The site on this regulator set a mixed chemical problem. Its helices presented many acidic side chains, which favor positive charge and hydrogen bonding, but between them lay greasy patches that carry no charge to pair with. A binder had to answer both at once without leaving a charge unpaired or a polar group buried. The target was an XRE family transcriptional regulator from Pseudomonadota, possibly only one domain of it; proteins of this family typically bind DNA through a helix-turn-helix. The binder was a nanobody. Structures and outcomes alike were computed, so real binding effects could turn out differently at the bench.

Target sequence: MSVLIKTVAEHWEFVSPLVRKPKSEDDYDCLVRAVDELLEITGDDESHPLMSLVDIIGDWIEEWDHTHHPMAQASGEEVLGYMMREHGLTQSDLPGVGTQSVVSEILSGKRKLNLRQIRWLAERFNVPIDVFT

Starting nanobody: QVQLQESGGGLVQAGDSLRLSCTTSGSISRFFYMGWFRQAPGEEREFGASITRRGYTYYADSVKGRFTISRDNAKNTVYLQMNSLKAEDTAVYYCAATKKVRVLGIEDWQYWGQGTQVTVSS

This is the structural model for those sequences.
Amino acid sequence: MSVLIKTVAEHWEFVSPLVRKPKSEDDYDCLVRAVDELLEITGDDESHPLMSLVDIIGDWIEEWDHTHHPMAQASGEEVLGYMMREHGLTQSDLPGVGTQSVVSEILSGKRKLNLRQIRWLAERFNVPIDVFT
Amino acid sequence: QVQLQESGGGLVQAGDSLRLSCTTSGSISRFFYMGWFRQAPGEEREFGASITRRGYTYYADSVKGRFTISRDNAKNTVYLQMNSLKAEDTAVYYCAATKKVRVLGIEDWQYWGQGTQVTVSS
Repeated sequence: MSVLIKTVAEHWEFVSPLVRKPKSEDDYDCLVRAVDELLEITGDDESHPLMSLVDIIGDWIEEWDHTHHPMAQASGEEVLGYMMREHGLTQSDLPGVGTQSVVSEILSGKRKLNLRQIRWLAERFNVPIDVFT
Repeated sequence: QVQLQESGGGLVQAGDSLRLSCTTSGSISRFFYMGWFRQAPGEEREFGASITRRGYTYYADSVKGRFTISRDNAKNTVYLQMNSLKAEDTAVYYCAATKKVRVLGIEDWQYWGQGTQVTVSS
């Protein structure tokens, strides 16, 4: 057994929670946060040793997005923004979602849509509820 | 410092085609997303199209089927092929890029070009 493989095997338990393809939306969310943190460490240094890890995890995130979010080049929050623009609605025109400030926080990503809001939106726009999930 | 430079804008007739180019001062492989936005007079800047590092493409409904985004890593350039242009496509077109791996809205786009005018006369 090479020294390199022995060293990797001895340390694998510390990295394996991160270095794996996502199998759930929770795994995906974890990887997204990890890339954000890795990029804070690497800063502007494109030759940073951690950039290879960023590239690996980034490719898995892209693949997940493409496979599991085919209608969501946009989140449900982004779809809401699109539907509002298409229908000429303001942030005050969505009583089933909440106040203008609640809608603003949802559109900025500070707050997620809950199931009650999603059901109201699907009914309001006459679309399946999975458009917003 | 990353710099984005658009070119290829101009005045055309409805039904014509244009190809926009966006060249970066560094490697485009560092951006998880590159894309094109547009802003008509008196309107907010709106999403047009984007492309990922792996080449997945996304389009606004208003341009889907007419516009094609592509990238050339060797030239550090992203292209927007615009076919079947309409008067409502008249806007300033902005190239944009981000190092963020997930983009939820326009505020996540970190780098912007100066814009290039596209005018479509009827």

Numbering runs sequentially along each chain as shown, not by an antibody scheme. In the starting design, the binder's CDR2 lay over the target's acidic D55, D59 and E62, with R53 and R54 forming salt bridges there. From CDR1, F32 sat against the target's V35, V54 and G58, while R30 paired with E46 and D55. In CDR3, V101 covered V32, V35 and I61, and R102 paired with D29. Each variant below was built on the best design so far, called the parent.

The first variant combined R54->S in CDR2 with K99->R and K100->R in CDR3, and the modelled interaction got stronger, making it the new parent. The binder's R54 had formed a salt bridge with the target's D59; S54 hydrogen-bonded to D59 and E62 instead. K99 had made little contact, whereas R99 formed a salt bridge with D44 and a side-chain hydrogen bond to the backbone of G43. Residue 100 had no steady contact either way. Arginine's extra capacity for hydrogen bonds may have helped at 99, but the three edits were not separated.

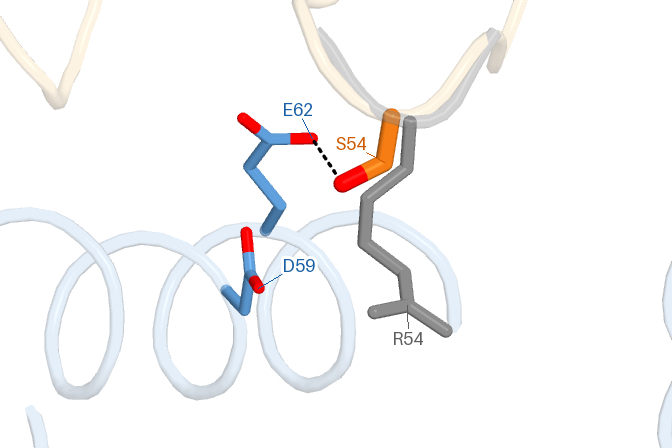
R54->S with the target's D59 and E62; the old side chain is gray, the new one orange and the target's residues blue, with the old binder laid onto the new pose. In every panel, a dashed line is a polar contact in that particular model; only those that persist from model to model count as bonds in the text.

F32->W in CDR1 was then paired with V103->R in CDR3. This too made the modelled interaction stronger, and the variant became the parent. F32 had packed on the target's V35, V54 and G58. W32 lay against D55, G58 and D59 and hydrogen-bonded to E62, something phenylalanine's side chain cannot do. R103 gained a hydrogen bond from its own backbone to Y28, so its new side chain was not the group making that contact. The pose shifted as well, bringing the binder's R102 into a salt bridge with D36, and the gain cannot be assigned to either edit.

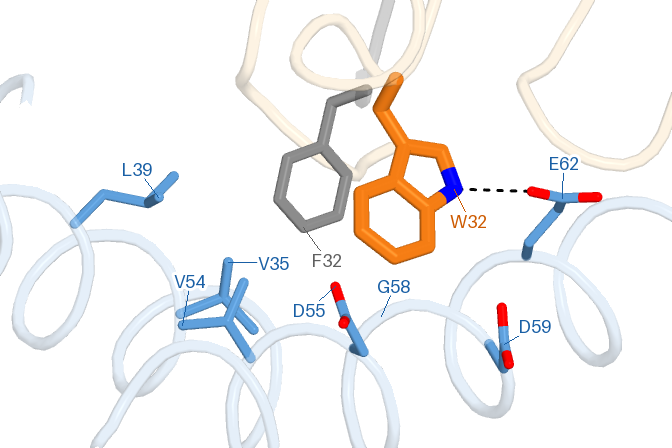
F32->W with the target's V35, L39, V54, D55, G58, D59 and E62.

With R102->I alone, in CDR3, the modelled interaction became much weaker, and the parent stayed in place. The binder's R102 had packed on the target's V32 while pairing with D36. For I102 the model settled on no placement it trusted, so its contacts cannot be read. Isoleucine could still suit V32, but it has no charge to offer D36, which probably accounts for at least part of the loss.

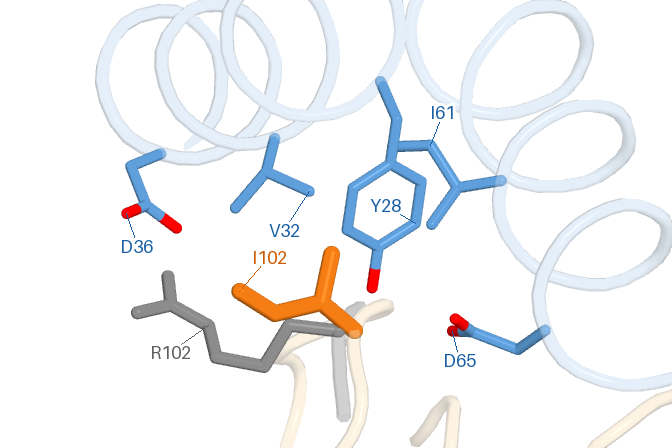
R102->I with the target's Y28, V32, D36, I61 and D65, the variant laid onto the earlier design's pose.

W32->G in CDR1 came together with I106->Q in CDR3, and the modelled interaction got much weaker; the parent was kept. Glycine left almost nothing where the tryptophan had covered the target's D55, G58 and D59 and bonded to E62. Residue 106 had no steady target contact before or after. New salt bridges from the binder's R53 to D59 and R100 to D36 did not make up the difference. Losing the large aromatic surface is the likeliest reason, though the second edit clouds it.

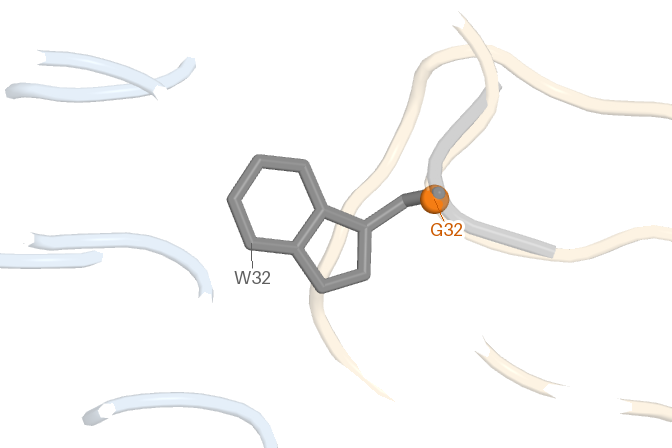
W32->G, the old binder laid onto the new pose, with no target residue close enough to be drawn.

Y58->F, a single edit in CDR2, left the modelled interaction much weaker, so the parent did not change. It removed only a hydroxyl. The binder's Y58 had packed on the target's Q73, while F58 moved over to H66 and M71. The pose shifted too, and W32 lost its hydrogen bond to E62 although it now packed on that residue. The less polar ring may have been a poorer partner for Q73, but the contacts do not fully explain so large a drop.

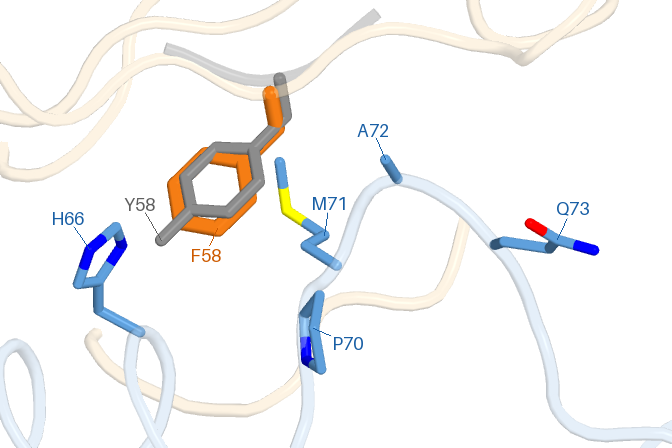
Y58->F with the target's H66, P70, M71, A72 and Q73.

Two CDR2 edits, T52->H and Y58->V, were made together, and the modelled interaction again came out much weaker, leaving the parent as it was. In the parent, the binder's T52 packed on and hydrogen-bonded to the target's E62, and Y58 packed on Q73. The model gave no reliable position for the variant. Valine lacks the tyrosine's ring and hydroxyl, which may have cost contact at Q73, but the share due to histidine is unknown.

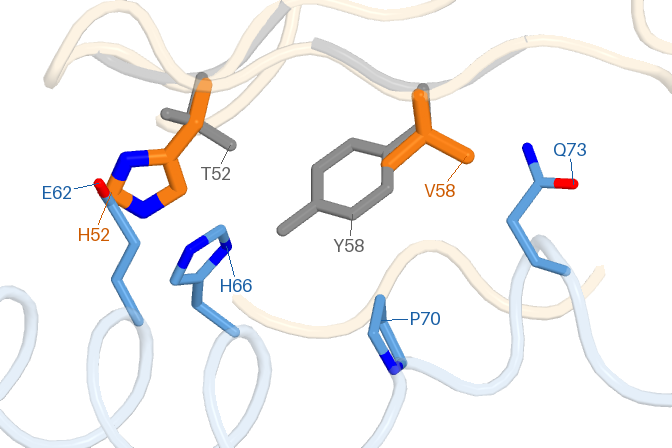
T52->H and Y58->V with the target's E62, H66, P70 and Q73, the variant laid onto the earlier design's pose.

W32->F in CDR1, joined by Y59->L in CDR2, produced a much weaker modelled interaction, and the parent carried on. F32 packed on the target's V54 and G58, without the tryptophan's reach to D55 and D59 or its hydrogen bond to E62. Residue 59 made only slight contact in either form. As the pose moved, the binder's R102 also lost its salt bridge with D36. The missing polar group on phenylalanine offers a plausible partial reason, with Y59->L as a possible contributor.

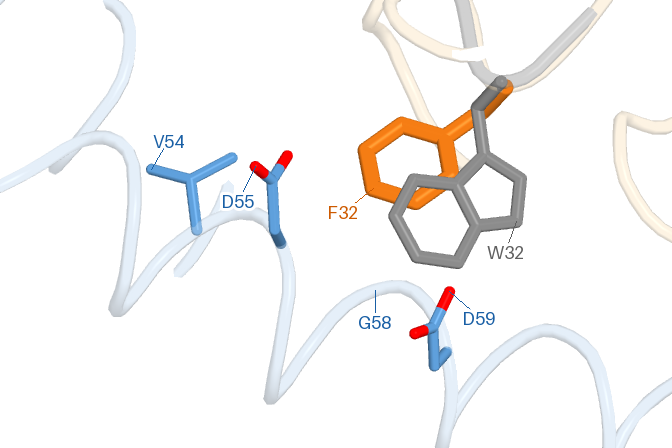
W32->F with the target's V54, D55, G58 and D59, the old binder laid onto the new pose.

Three CDR3 edits, R99->P, R100->V and L104->F, went in as a set. The modelled interaction was much weaker, and the parent held its place. There was no shortage of greasy contact: V100 packed on the target's V32, V35 and I61, and F104 reached M71, A72 and V131. P99 still touched L39 but no longer bonded to the backbone of G43. Elsewhere, the binder's R30 lost its salt bridge with E46, and W32 its bond to E62. The added nonpolar surface apparently did not repay the lost polar contacts.

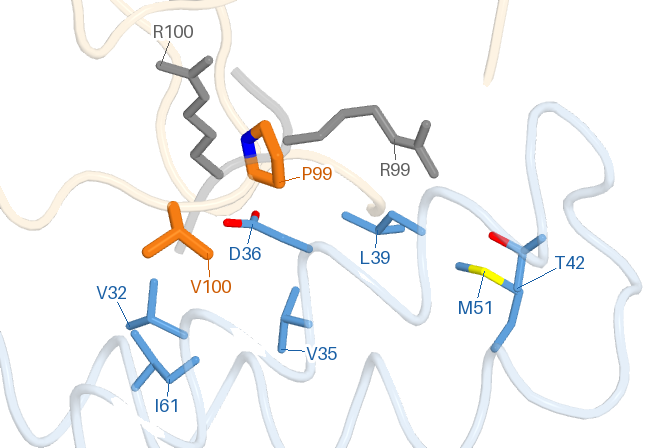
R99->P and R100->V with the target's V32, V35, D36, L39, T42, M51 and I61.

S27->Y in CDR1 was tested with T52->H in CDR2, and the modelled interaction dropped to much weaker; the parent remained. S27 had only grazed the target's E46, while T52 both packed on and hydrogen-bonded to E62. No trustworthy arrangement emerged for the new side chains. Both are bulkier than what they replaced, so crowding is possible, but nothing here shows which one did the harm.

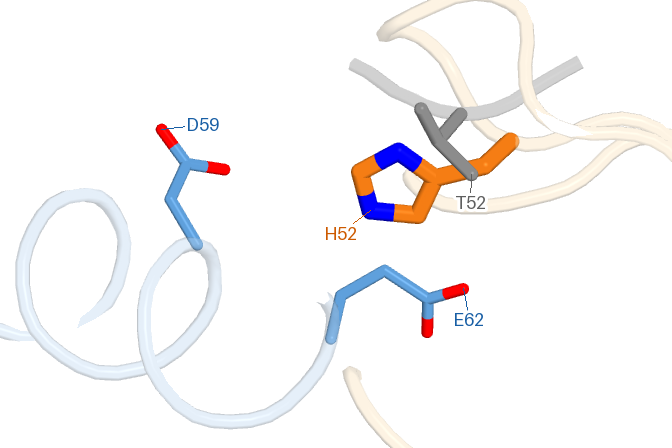
T52->H with the target's D59 and E62.

Next came W32->E in CDR1 alongside R103->V in CDR3. The modelled interaction was much weaker, and the parent was not replaced. E32 put a negative charge close to the target's E62, where the tryptophan had made a hydrogen bond. V103 lost the backbone hydrogen bond to Y28 and only brushed M71. Though R53 gained contacts with D55 and D59, the binder's R102 lost its salt bridge with D36. Repulsion between like charges is a reasonable explanation, with the edit at 103 an unresolved second influence.

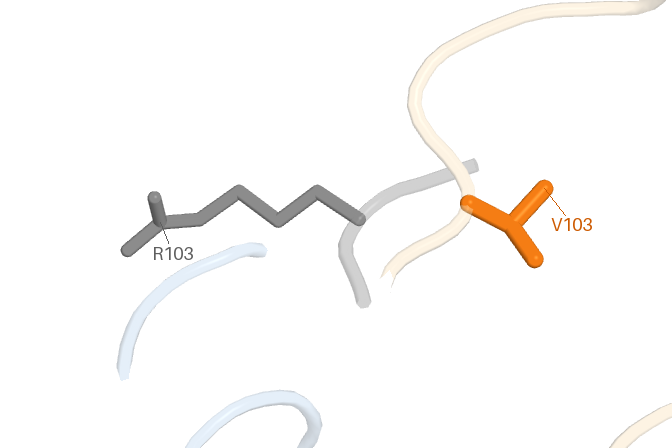
R103->V, the old binder laid onto the new pose, with no target residue close enough to be drawn.

W32->H, on its own in CDR1, made the modelled interaction much weaker, and the parent stood. H32 kept its packing on the target's G58 but lost D55, D59 and the hydrogen bond to E62. The binder's R53 picked up more contact with D55 and D59, while R103 lost its backbone bond to Y28. Histidine is aromatic and polar, but its ring is smaller than tryptophan's, which probably left too little surface.

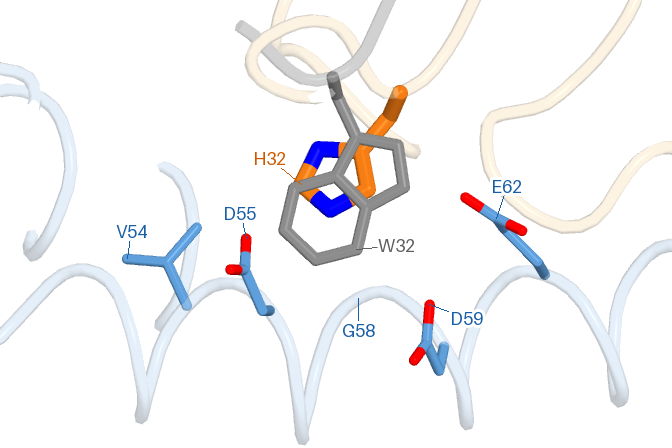
W32->H with the target's V54, D55, G58, D59 and E62.

R53->Y and Y58->E in CDR2 were combined with L104->I in CDR3, and the modelled interaction turned much weaker, so the parent was retained. The binder's R53 had formed a salt bridge with the target's D55, and Y58 had packed on Q73; L104 had no steady contact. The model could not place the variant with confidence. Taking away a positive charge and adding a negative one beside so many acids was probably unfavorable, but the edits cannot be told apart.

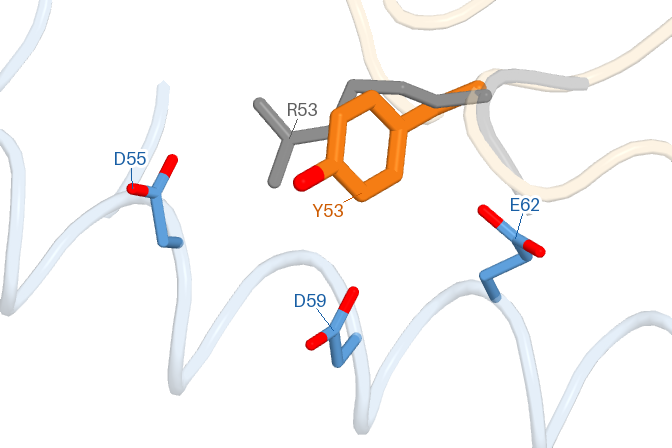
R53->Y with the target's D55, D59 and E62, the variant laid onto the earlier design's pose.

A further CDR3 set held R99->I, R103->H and I106->F. Here the modelled interaction was weaker, by a smaller margin than in most of the losing variants, and the parent was unchanged. I99 kept its packing on the target's L39 but gave up the bond to the backbone of G43. H103 did make more contact, with backbone hydrogen bonds to Y28 and D65 and packing on H69 and M71. Residue 106 stayed without steady contact. Isoleucine's lack of polar groups at 99 may have outweighed the gains at 103.

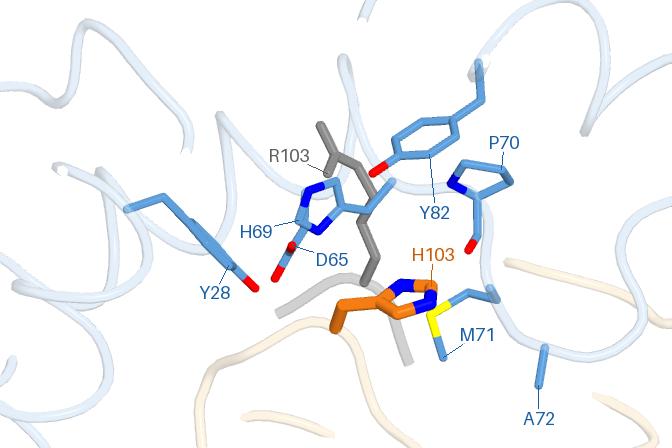
R103->H with the target's Y28, D65, H69, P70, M71, A72 and Y82.

Y56->R, a lone edit in CDR2, made the modelled interaction stronger and became the parent. The binder's Y56 had packed on the target's E62 and H66. R56 kept the contact with H66 and added a salt bridge with E62. The pose shifted, giving R103 a backbone hydrogen bond to D65 but costing R30 its salt bridge with E46. A positive charge facing an acidic side chain is the simplest reading of the gain.

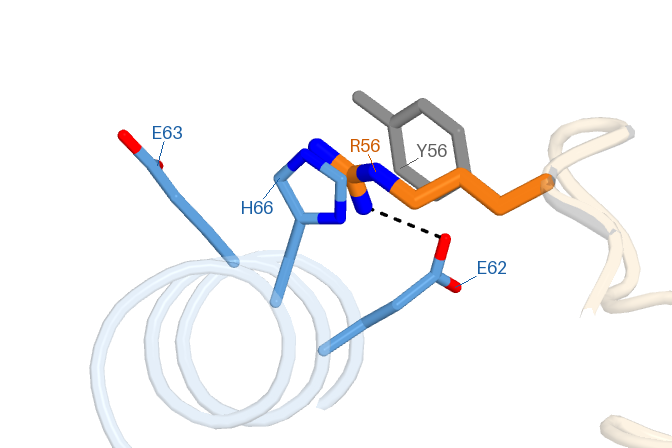
Y56->R with the target's E62, E63 and H66, the old binder laid onto the new pose.

T52->S in CDR2 was joined by R102->I and L104->G in CDR3, and the modelled interaction was much weaker, leaving the parent in place. The binder's T52 had packed on and bonded to the target's E62, and R102 had packed on V32 and paired with D36. L104 had no steady contact. The new side chains had no dependable modelled position. Losing the charge at 102 is a likely contributor, as when that edit was made alone, while the effects of the other two remain open.

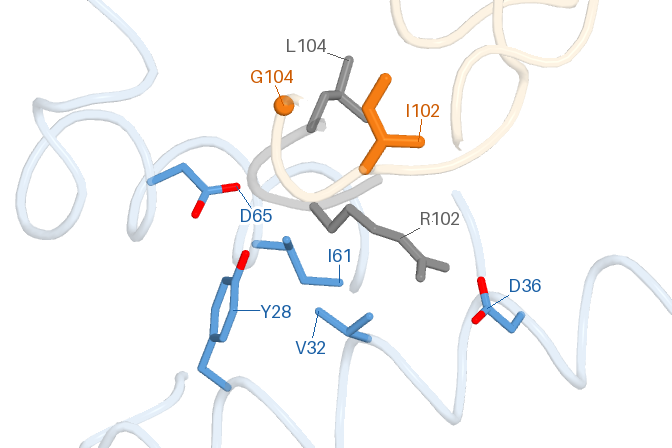
R102->I and L104->G with the target's Y28, V32, D36, I61 and D65, the variant laid onto the earlier design's pose.

The best design overall was therefore the Y56->R variant, which also carried R54->S, K99->R, K100->R, F32->W and V103->R. Its modelled interaction was much stronger than the starting nanobody's.

Best design: QVQLQESGGGLVQAGDSLRLSCTTSGSISRFWYMGWFRQAPGEEREFGASITRSGRTYYADSVKGRFTISRDNAKNTVYLQMNSLKAEDTAVYYCAATRRVRRLGIEDWQYWGQGTQVTVSS

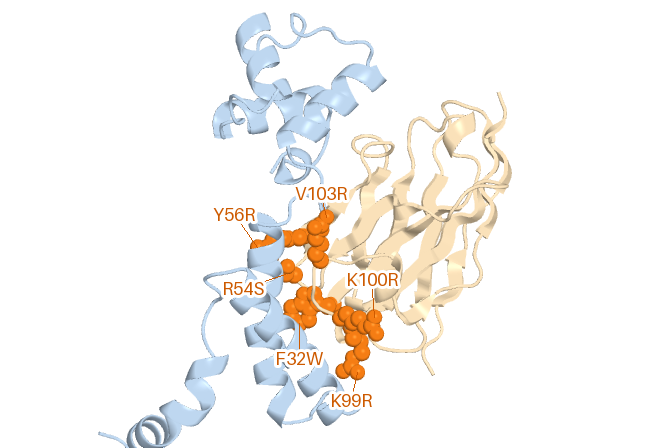
The whole final complex, with the target pale blue, the binder pale orange and the side chains that differ from the start shown as orange spheres.

What this target wanted, as far as the predictions go, was positive charge placed opposite particular acids, plus one broad aromatic side chain with a polar group. The clearest lessons came from single edits. At binder position 102 the predictions favored arginine, which paired with the target's D36 while packing on V32; isoleucine lost heavily. At 56 they favored arginine over tyrosine, for its salt bridge with E62. At 58 they favored tyrosine over phenylalanine, for reasons the contacts only partly showed.

Position 32 favored tryptophan, lying over D55, G58 and D59 and bonded to E62. Histidine failed there alone, and glycine, phenylalanine and glutamate failed in company. Threonine at 52, beside E62, was never improved upon, but its replacements were always tested with other edits. The same doubt covers arginine at 53, near D55, and at 99, where the side chain reached the backbone of G43, as well as serine at 54. At 103 the recurring contact came from the backbone, so the case for an arginine side chain there is weaker.

The predictions gave reason to avoid trading a paired arginine for a greasy residue, shrinking the side chain at 32, or placing a negative charge near E62. Extra nonpolar contact from CDR3 did not rescue a variant that had lost polar ones. Changes at 104 appeared only in losing combinations, so leaving that leucine alone was the cautious choice, not a proven rule.